Researcher: The target is a DUF4333 domain-containing protein from Tsukamurella: MGASTSEVSKEELESRSSEILAKEVGVTPDSVVCDGPLKAEIGGSQRCVINKGGGSIGMTATITNVQVDEAKWDVKVDDIPAGK

The starting antibody Fv, with its heavy (HC) and light (LC) chains each numbered sequentially, is: VH: DVQLQESGPSLVKPSQTLSLTCSVTGDSIKGKAWSWIRKFPGNRLEYMGYVFYDKFTGYNPSLKSRISITRDTSKNQYYLDLNSVTTEDTATYYCANLVRGYWGQGTLVTVSA VL: DIVLTQSPATLSVTPGNSVSLSCRASQSVGDYLHWYQQKSHESPRLLIKYDDELASGIPSRFRGRGRGTRFRLSINSVETEDFGMYFCQQSYSYNETFGGGTKLEIK

In silico complex, binder last:
Amino acid sequence: MGASTSEVSKEELESRSSEILAKEVGVTPDSVVCDGPLKAEIGGSQRCVINKGGGSIGMTATITNVQVDEAKWDVKVDDIPAGK
Amino acid sequence: DVQLQESGPSLVKPSQTLSLTCSVTGDSIKGKAWSWIRKFPGNRLEYMGYVFYDKFTGYNPSLKSRISITRDTSKNQYYLDLNSVTTEDTATYYCANLVRGYWGQGTLVTVSA
Amino acid sequence: DIVLTQSPATLSVTPGNSVSLSCRASQSVGDYLHWYQQKSHESPRLLIKYDDELASGIPSRFRGRGRGTRFRLSINSVETEDFGMYFCQQSYSYNETFGGGTKLEIK
Repeated sequence: MGASTSEVSKEELESRSSEILAKEVGVTPDSVVCDGPLKAEIGGSQRCVINKGGGSIGMTATITNVQVDEAKWDVKVDDIPAGK
Repeated sequence: DVQLQESGPSLVKPSQTLSLTCSVTGDSIKGKAWSWIRKFPGNRLEYMGYVFYDKFTGYNPSLKSRISITRDTSKNQYYLDLNSVTTEDTATYYCANLVRGYWGQGTLVTVSA
Repeated sequence: DIVLTQSPATLSVTPGNSVSLSCRASQSVGDYLHWYQQKSHESPRLLIKYDDELASGIPSRFRGRGRGTRFRLSINSVETEDFGMYFCQQSYSYNETFGGGTKLEIK
């Protein structure tokens, strides 16, 4: 766990962001697909896509806290203009 | 303290569209999924669908051709439209945020000629 | 669709005794299984979320446990306010479903 770890892996970011969406937003995604890993420093960010039921929407994960071997991040789902 | 309240007609004629409003106070509807559930006579619950963002919705396949769930964030409301109703659509309709366990009081809608 | 089968349909119990209610899913739902209580003339009330997490404000005499396709709700020392309908619900698939319910009634 040198995991204090300079980054959250793509796979961990996807999996834990799916849990955040399910538990905090009420949407259980079919998948979350991120562009890459998330650098474990406050303000570090990564772009991902949420897929559910044939629809997709973007999100940004942003590190809010870095502790021993753990990082926490907020998920901000994009605003998509109505009627597009 | 979050409250949800259903409003709309209590009687709808067959073949018409059932339209309900859920008014949410105490929290913003943005960034969360909001659902409609109905309870039939005989205590059977049916999940109808949700809206997450405009046009980002999921519907029960048995209703998919007849249902639309939309929202208006400026009014902090979301809506159910169920087309071409029959007497089998008679039920108590609930709006809900299932993740947080918030439910409206329910509104009985009877479909009758 | 994922079918949730609840048993028994009706369970009669004397207050003070403990009971266990069953919910079986037609396929694995992981831990995305939740329990609701609904009393007459009331909206459903969330009891247990994600298999075994007690919802806010719910007494500790309620306990959920299970795995995959088999889930149980236990009520230790049933109180008179516990009588009513109990439903399981899965959120694993986007077409969420409810079980048919178990009626808990006074013996």

Modeller: All structures and outcomes here are computed predictions, with no binding measurements behind them.

Researcher: What would you anticipate from HC Phe52→Gln with LC Tyr50→Phe and Ser93→Ala?

Modeller: A decline in predicted binding. Originally, HC Phe52 rests against target Val25, Val27 and Val77, LC Tyr50 meets target Lys23, and LC Ser93 has no stable partner. The variant cannot be placed reliably. Polar glutamine may suit those valines poorly, but its effect isn't isolated.

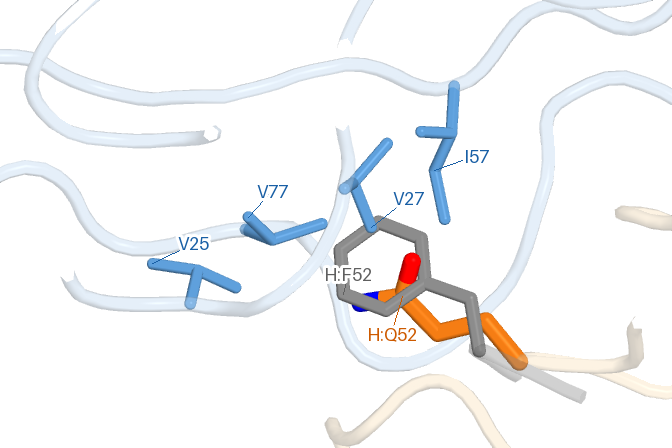
HC Phe52→Gln beside target Val25, Val27, Ile57 and Val77, with the old side chain gray, the new one orange and target residues blue. Throughout, dashed lines are the polar contacts of just the one model drawn; the description keeps to bonds found in a majority of the models.

Researcher: Would the antibody bind better or worse after HC Asp54→Phe?

Modeller: Neither; predicted binding is similar. The aspartate has no regular contact, whereas phenylalanine reaches target Lys84, and HC Tyr53 picks up target Ile80. The extra packing brings no evident benefit.

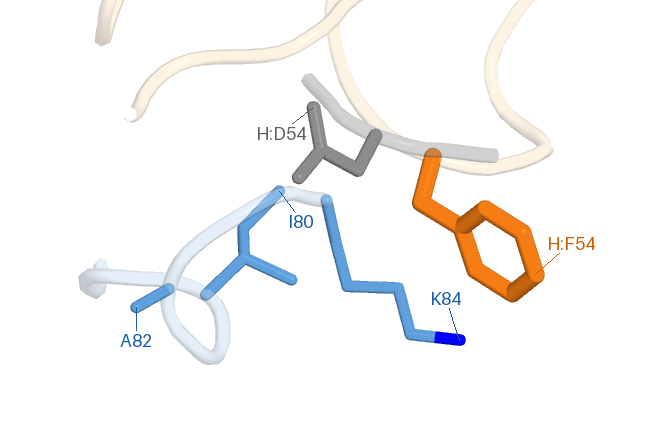
HC Asp54→Phe near target Ile80, Ala82 and Lys84.

Researcher: Might HC Gly31→Ala with Lys55→Gly bind more poorly?

Modeller: No, similar binding is expected. HC position 31 only grazes target Val25 either way, and neither residue at HC position 55 holds a contact.

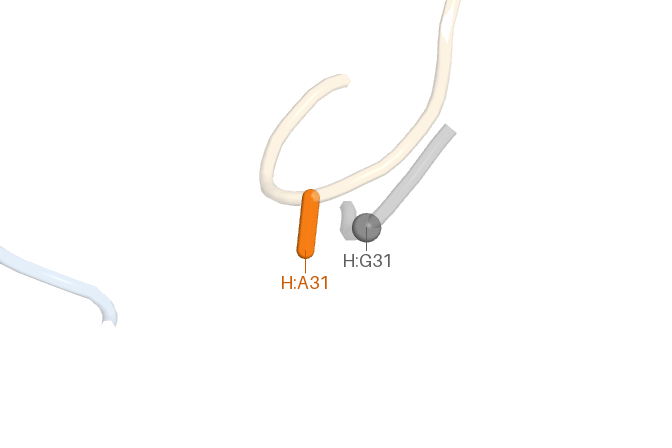
HC Gly31→Ala, with no target residue close enough to draw.

Researcher: How would HC Lys32→Pro change engagement with the target?

Modeller: It leaves modelled engagement about the same. Both residues just brush target Val25. Neighbouring HC Ala33 stops packing against target Gly26, apparently at little cost.

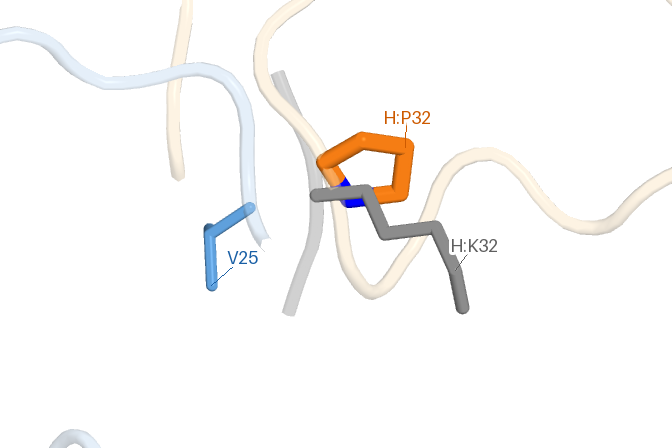
HC Lys32→Pro beside target Val25.

Researcher: Does HC Val99→Pro hurt binding?

Modeller: No, predicted binding is essentially unchanged. Proline, compact and nonpolar like valine, keeps the contact with target Gly26. HC Tyr53 also comes to rest against target Asp79.

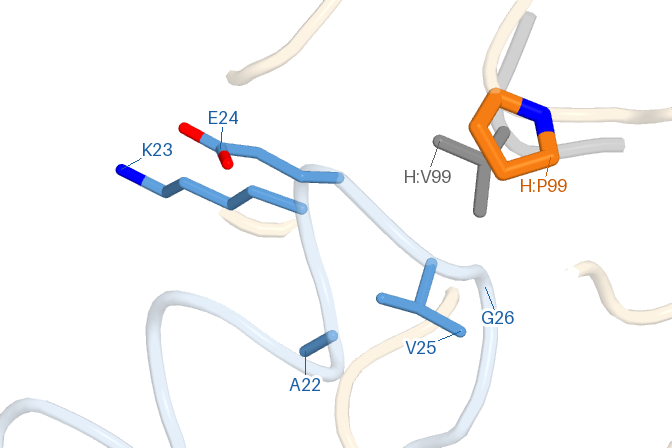
HC Val99→Pro alongside target Ala22 through Gly26.

Researcher: Would you rate HC Lys32→Arg, Ala33→Phe and Val99→Ala together as positive, negative or null for affinity?

Modeller: Negative, most likely, going by the prediction. In the working design, HC Ala33 forms a backbone hydrogen bond with target Val25, which HC Lys32 skims, and both HC Ala33 and Val99 lie against target Gly26. No dependable arrangement emerges for the variant. Phenylalanine might crowd this close backbone approach, though the other substitutions could contribute.

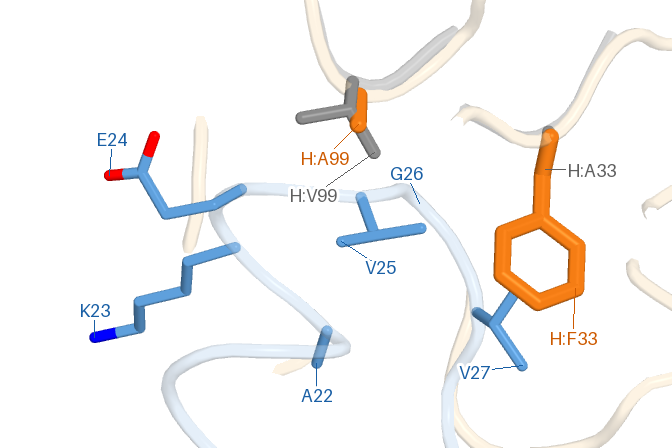
HC Val99→Ala and Ala33→Phe, overlaid on the earlier design's pose, near target Ala22 through Val27.

Researcher: What would you anticipate from HC Phe52→Pro and Asp54→Glu with LC Tyr32→Trp?

Modeller: A decline in computed binding. Beforehand, HC Phe52 covers the target's valine patch, HC Asp54 has no firm partner, and LC Tyr32 grazes target Ala22. Afterwards, the binding geometry is uncertain. Both trials removing HC Phe52 fare worse, suggesting its ring matters, although neither changes it alone.

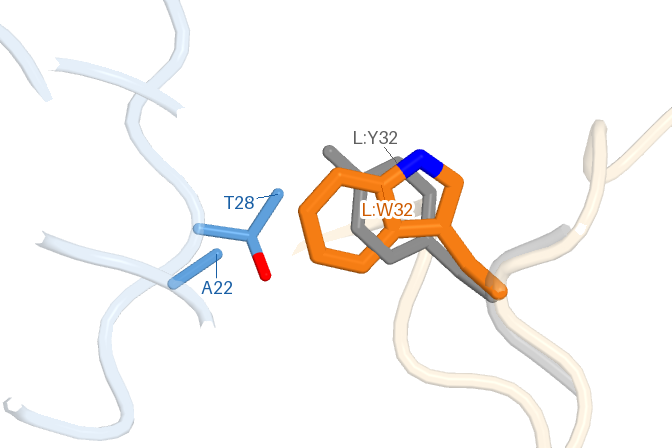
LC Tyr32→Trp, overlaid on the earlier design's pose, near target Ala22 and Thr28.

Researcher: Would binding be better or worse after HC Phe56→Ile?

Modeller: Better, the prediction says, and this becomes the working design. Phenylalanine lies against target Lys52, Gly55, Ser56 and Ile57, and isoleucine keeps all but Ile57. A smaller, branched side chain may fit these strands more comfortably, but the contacts alone don't explain the gain.

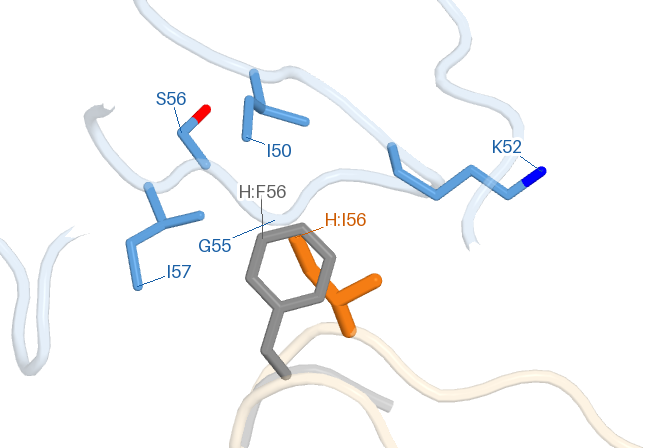
HC Phe56→Ile with target Ile50, Lys52, Gly55, Ser56 and Ile57.

Researcher: Might adding HC Gly31→Tyr and Gly58→Glu make it bind more poorly?

Modeller: No, it is expected to bind better, and both are carried forward. HC Gly31 only skims target Val25 and Val77, while tyrosine reaches target Asp79, packing against it and forming a hydrogen bond. HC Gly58 has no lasting contact, while glutamate lies along target Lys52 and forms a salt bridge. HC Lys30 loses its packing with target Asp79. Each new side chain finds a complementary polar partner, so either or both could account for the improvement.

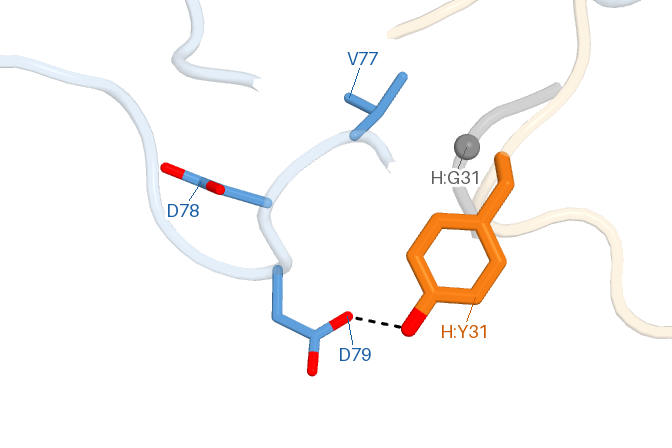
HC Gly31→Tyr near target Val77, Asp78 and Asp79.

Researcher: How would LC Tyr50→Leu change engagement?

Modeller: Predicted engagement stays much the same, so tyrosine remains. Either residue sits against target Lys23, suggesting this contact needs no aromatic ring. A salt bridge between HC Lys30 and target Asp79 disappears without obvious penalty.

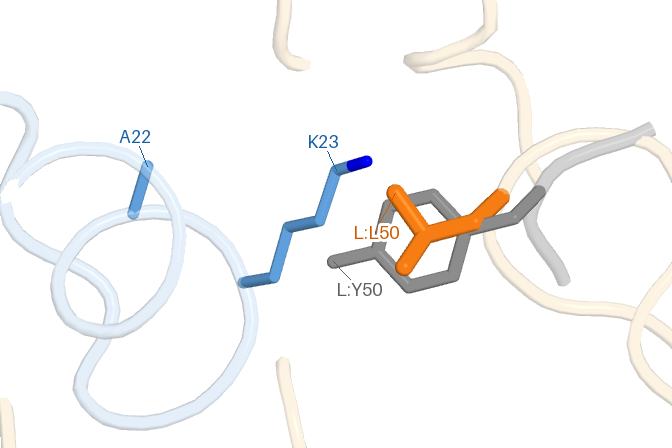
LC Tyr50→Leu beside target Ala22 and Lys23.

Researcher: Does combining HC Lys32→Leu, Tyr53→Ala and Asp54→Gly hurt binding?

Modeller: No, it is predicted to help, and all three enter the working design. Where lysine only brushes target Glu24 and Val25, leucine settles against Val25, a hydrophobic match. Alanine keeps tyrosine's contact with target Ile57. Glycine replaces an unengaged aspartate and makes a backbone-to-backbone hydrogen bond with target Ser56, perhaps because its flexibility lets the loop approach that strand. The HC Lys30 salt bridge to target Asp79 is lost here too. The credit belongs to the set.

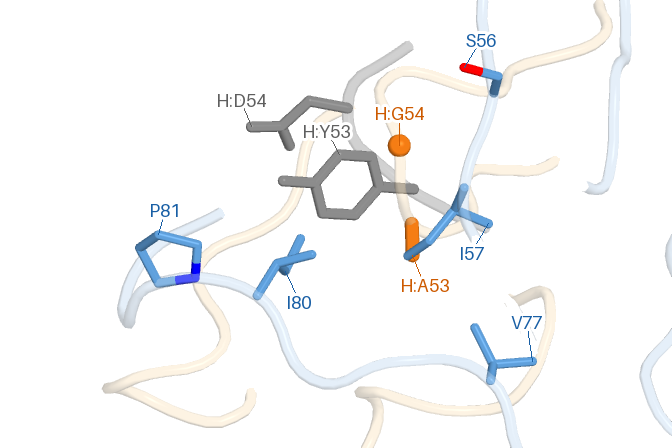
HC Tyr53→Ala and Asp54→Gly near target Ser56, Ile57, Val77 and Ile80.

Researcher: Is HC Tyr31→Gly with Gly54→Leu and Arg100→Lys positive, negative or null for affinity?

Modeller: Most likely negative, as modelled, so none is kept. Removing the tyrosine gives up its hydrogen bond and packing with target Asp79, leaving faint contact with target Val25 and Val77. Leucine loses glycine's backbone bond to target Ser56, and lysine loses arginine's light touch on target Glu24. The missing hydrogen bonds seem the likeliest cause.

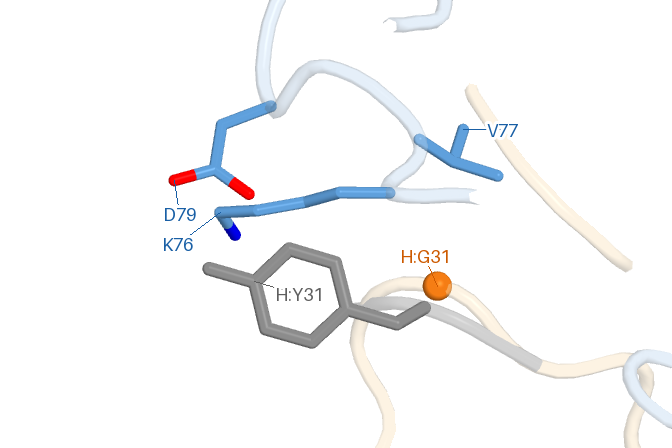
HC Tyr31→Gly near target Lys76, Val77 and Asp79.

Researcher: What would you anticipate from HC Lys55→Asn and Glu58→Asp with LC Glu96→Gln?

Modeller: An improvement in predicted binding, and all three are kept. The shorter aspartate preserves the packing and salt bridge with target Lys52. HC position 55 still only grazes target Gly55, and LC position 96 still lacks a consistent partner. Elsewhere, HC Thr73 gains packing with target Lys84, while HC Tyr31 loses packing with target Asp79. These shifts don't clearly explain the result.

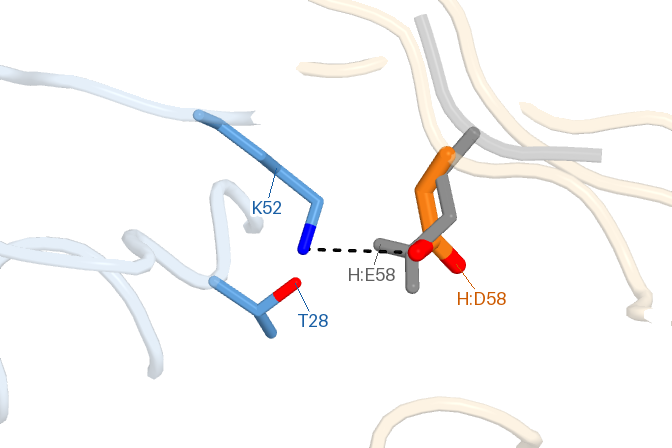
HC Glu58→Asp with target Thr28 and Lys52.

Researcher: Would it bind better or worse after LC Tyr32→Arg?

Modeller: Neither; binding is expected to be similar, and tyrosine stays. Its ring leans on target Lys23, whereas arginine just reaches target Glu19 and Ala22. LC Asp31 also loses its salt bridge to target Lys23. The contacts don't reveal why these losses cost so little.

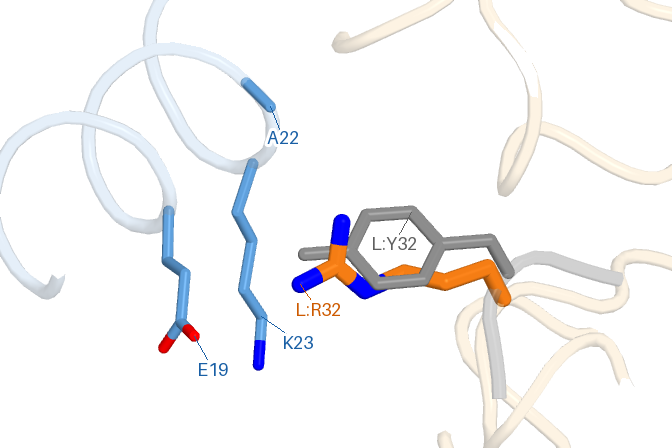
LC Tyr32→Arg near target Glu19, Ala22 and Lys23.

Researcher: Might HC Leu32→Lys with Val99→Trp bind more poorly?

Modeller: Yes, far poorer binding is expected, and neither is kept. Lysine reduces leucine's packing against target Val25 to a glancing touch. Valine sits against target Lys23 and Glu24, while tryptophan meets target Glu24 and Gly26 and hydrogen bonds to that glutamate's backbone. However, HC Tyr50 loses its hydrogen bond to target Thr28, and HC Arg71 its packing with target Lys84. The bulky ring may shift the wider interface, though its effect can't be separated from the lysine's.

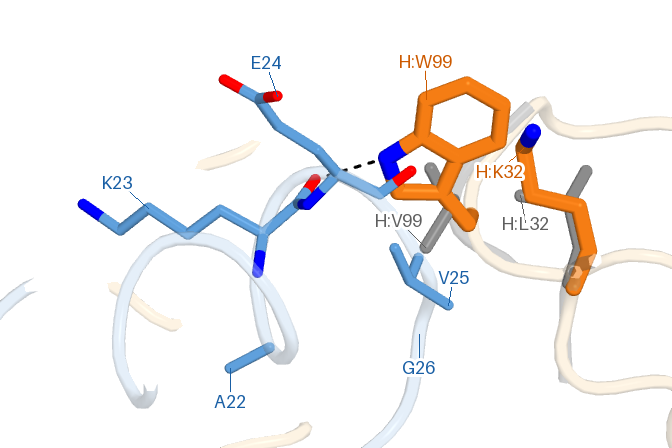
HC Val99→Trp and Leu32→Lys alongside target Ala22 through Gly26.

Researcher: Which design is best overall?

Modeller: The one carrying HC Tyr31, Leu32, Ala53, Gly54, Asn55, Ile56 and Asp58 with LC Gln96. It is predicted to bind far better than the start, with a confidently modelled interface. Its sequence is: VH: DVQLQESGPSLVKPSQTLSLTCSVTGDSIKYLAWSWIRKFPGNRLEYMGYVFAGNITDYNPSLKSRISITRDTSKNQYYLDLNSVTTEDTATYYCANLVRGYWGQGTLVTVSA VL: DIVLTQSPATLSVTPGNSVSLSCRASQSVGDYLHWYQQKSHESPRLLIKYDDELASGIPSRFRGRGRGTRFRLSINSVETEDFGMYFCQQSYSYNQTFGGGTKLEIK

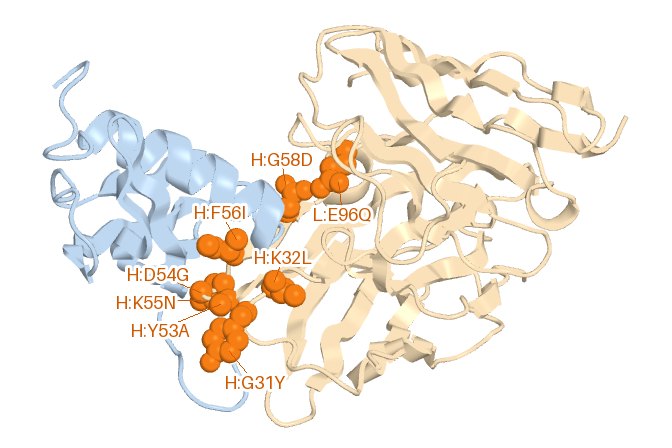
The whole final complex, with the target pale blue, the binder pale orange and side chains that differ from the start as orange spheres.

Researcher: What does this target want from a binder?

Modeller: The predictions favor a hydrophobic centre, with HC Phe52 over target Val25, Val27 and Val77, HC Leu32 against target Val25, and small HC Ala33 bonding to that valine's backbone. Along the target's strands they favor compact residues: HC Ile56, the only gain shown in isolation, and HC Gly54 for its backbone bond to target Ser56.

Around that centre they favor polar partners: HC Tyr31 for target Asp79, HC Tyr50 for target Thr28, and an acid at HC position 58 for target Lys52. Framework HC Arg71 and Thr73 hold the backbone at the target's tail, while the LC contacts around target Lys23 appear more forgiving.

The predictions disfavor combinations that replace HC Phe52, put large aromatics at HC position 33 or 99, or remove HC Tyr31 and Gly54 together.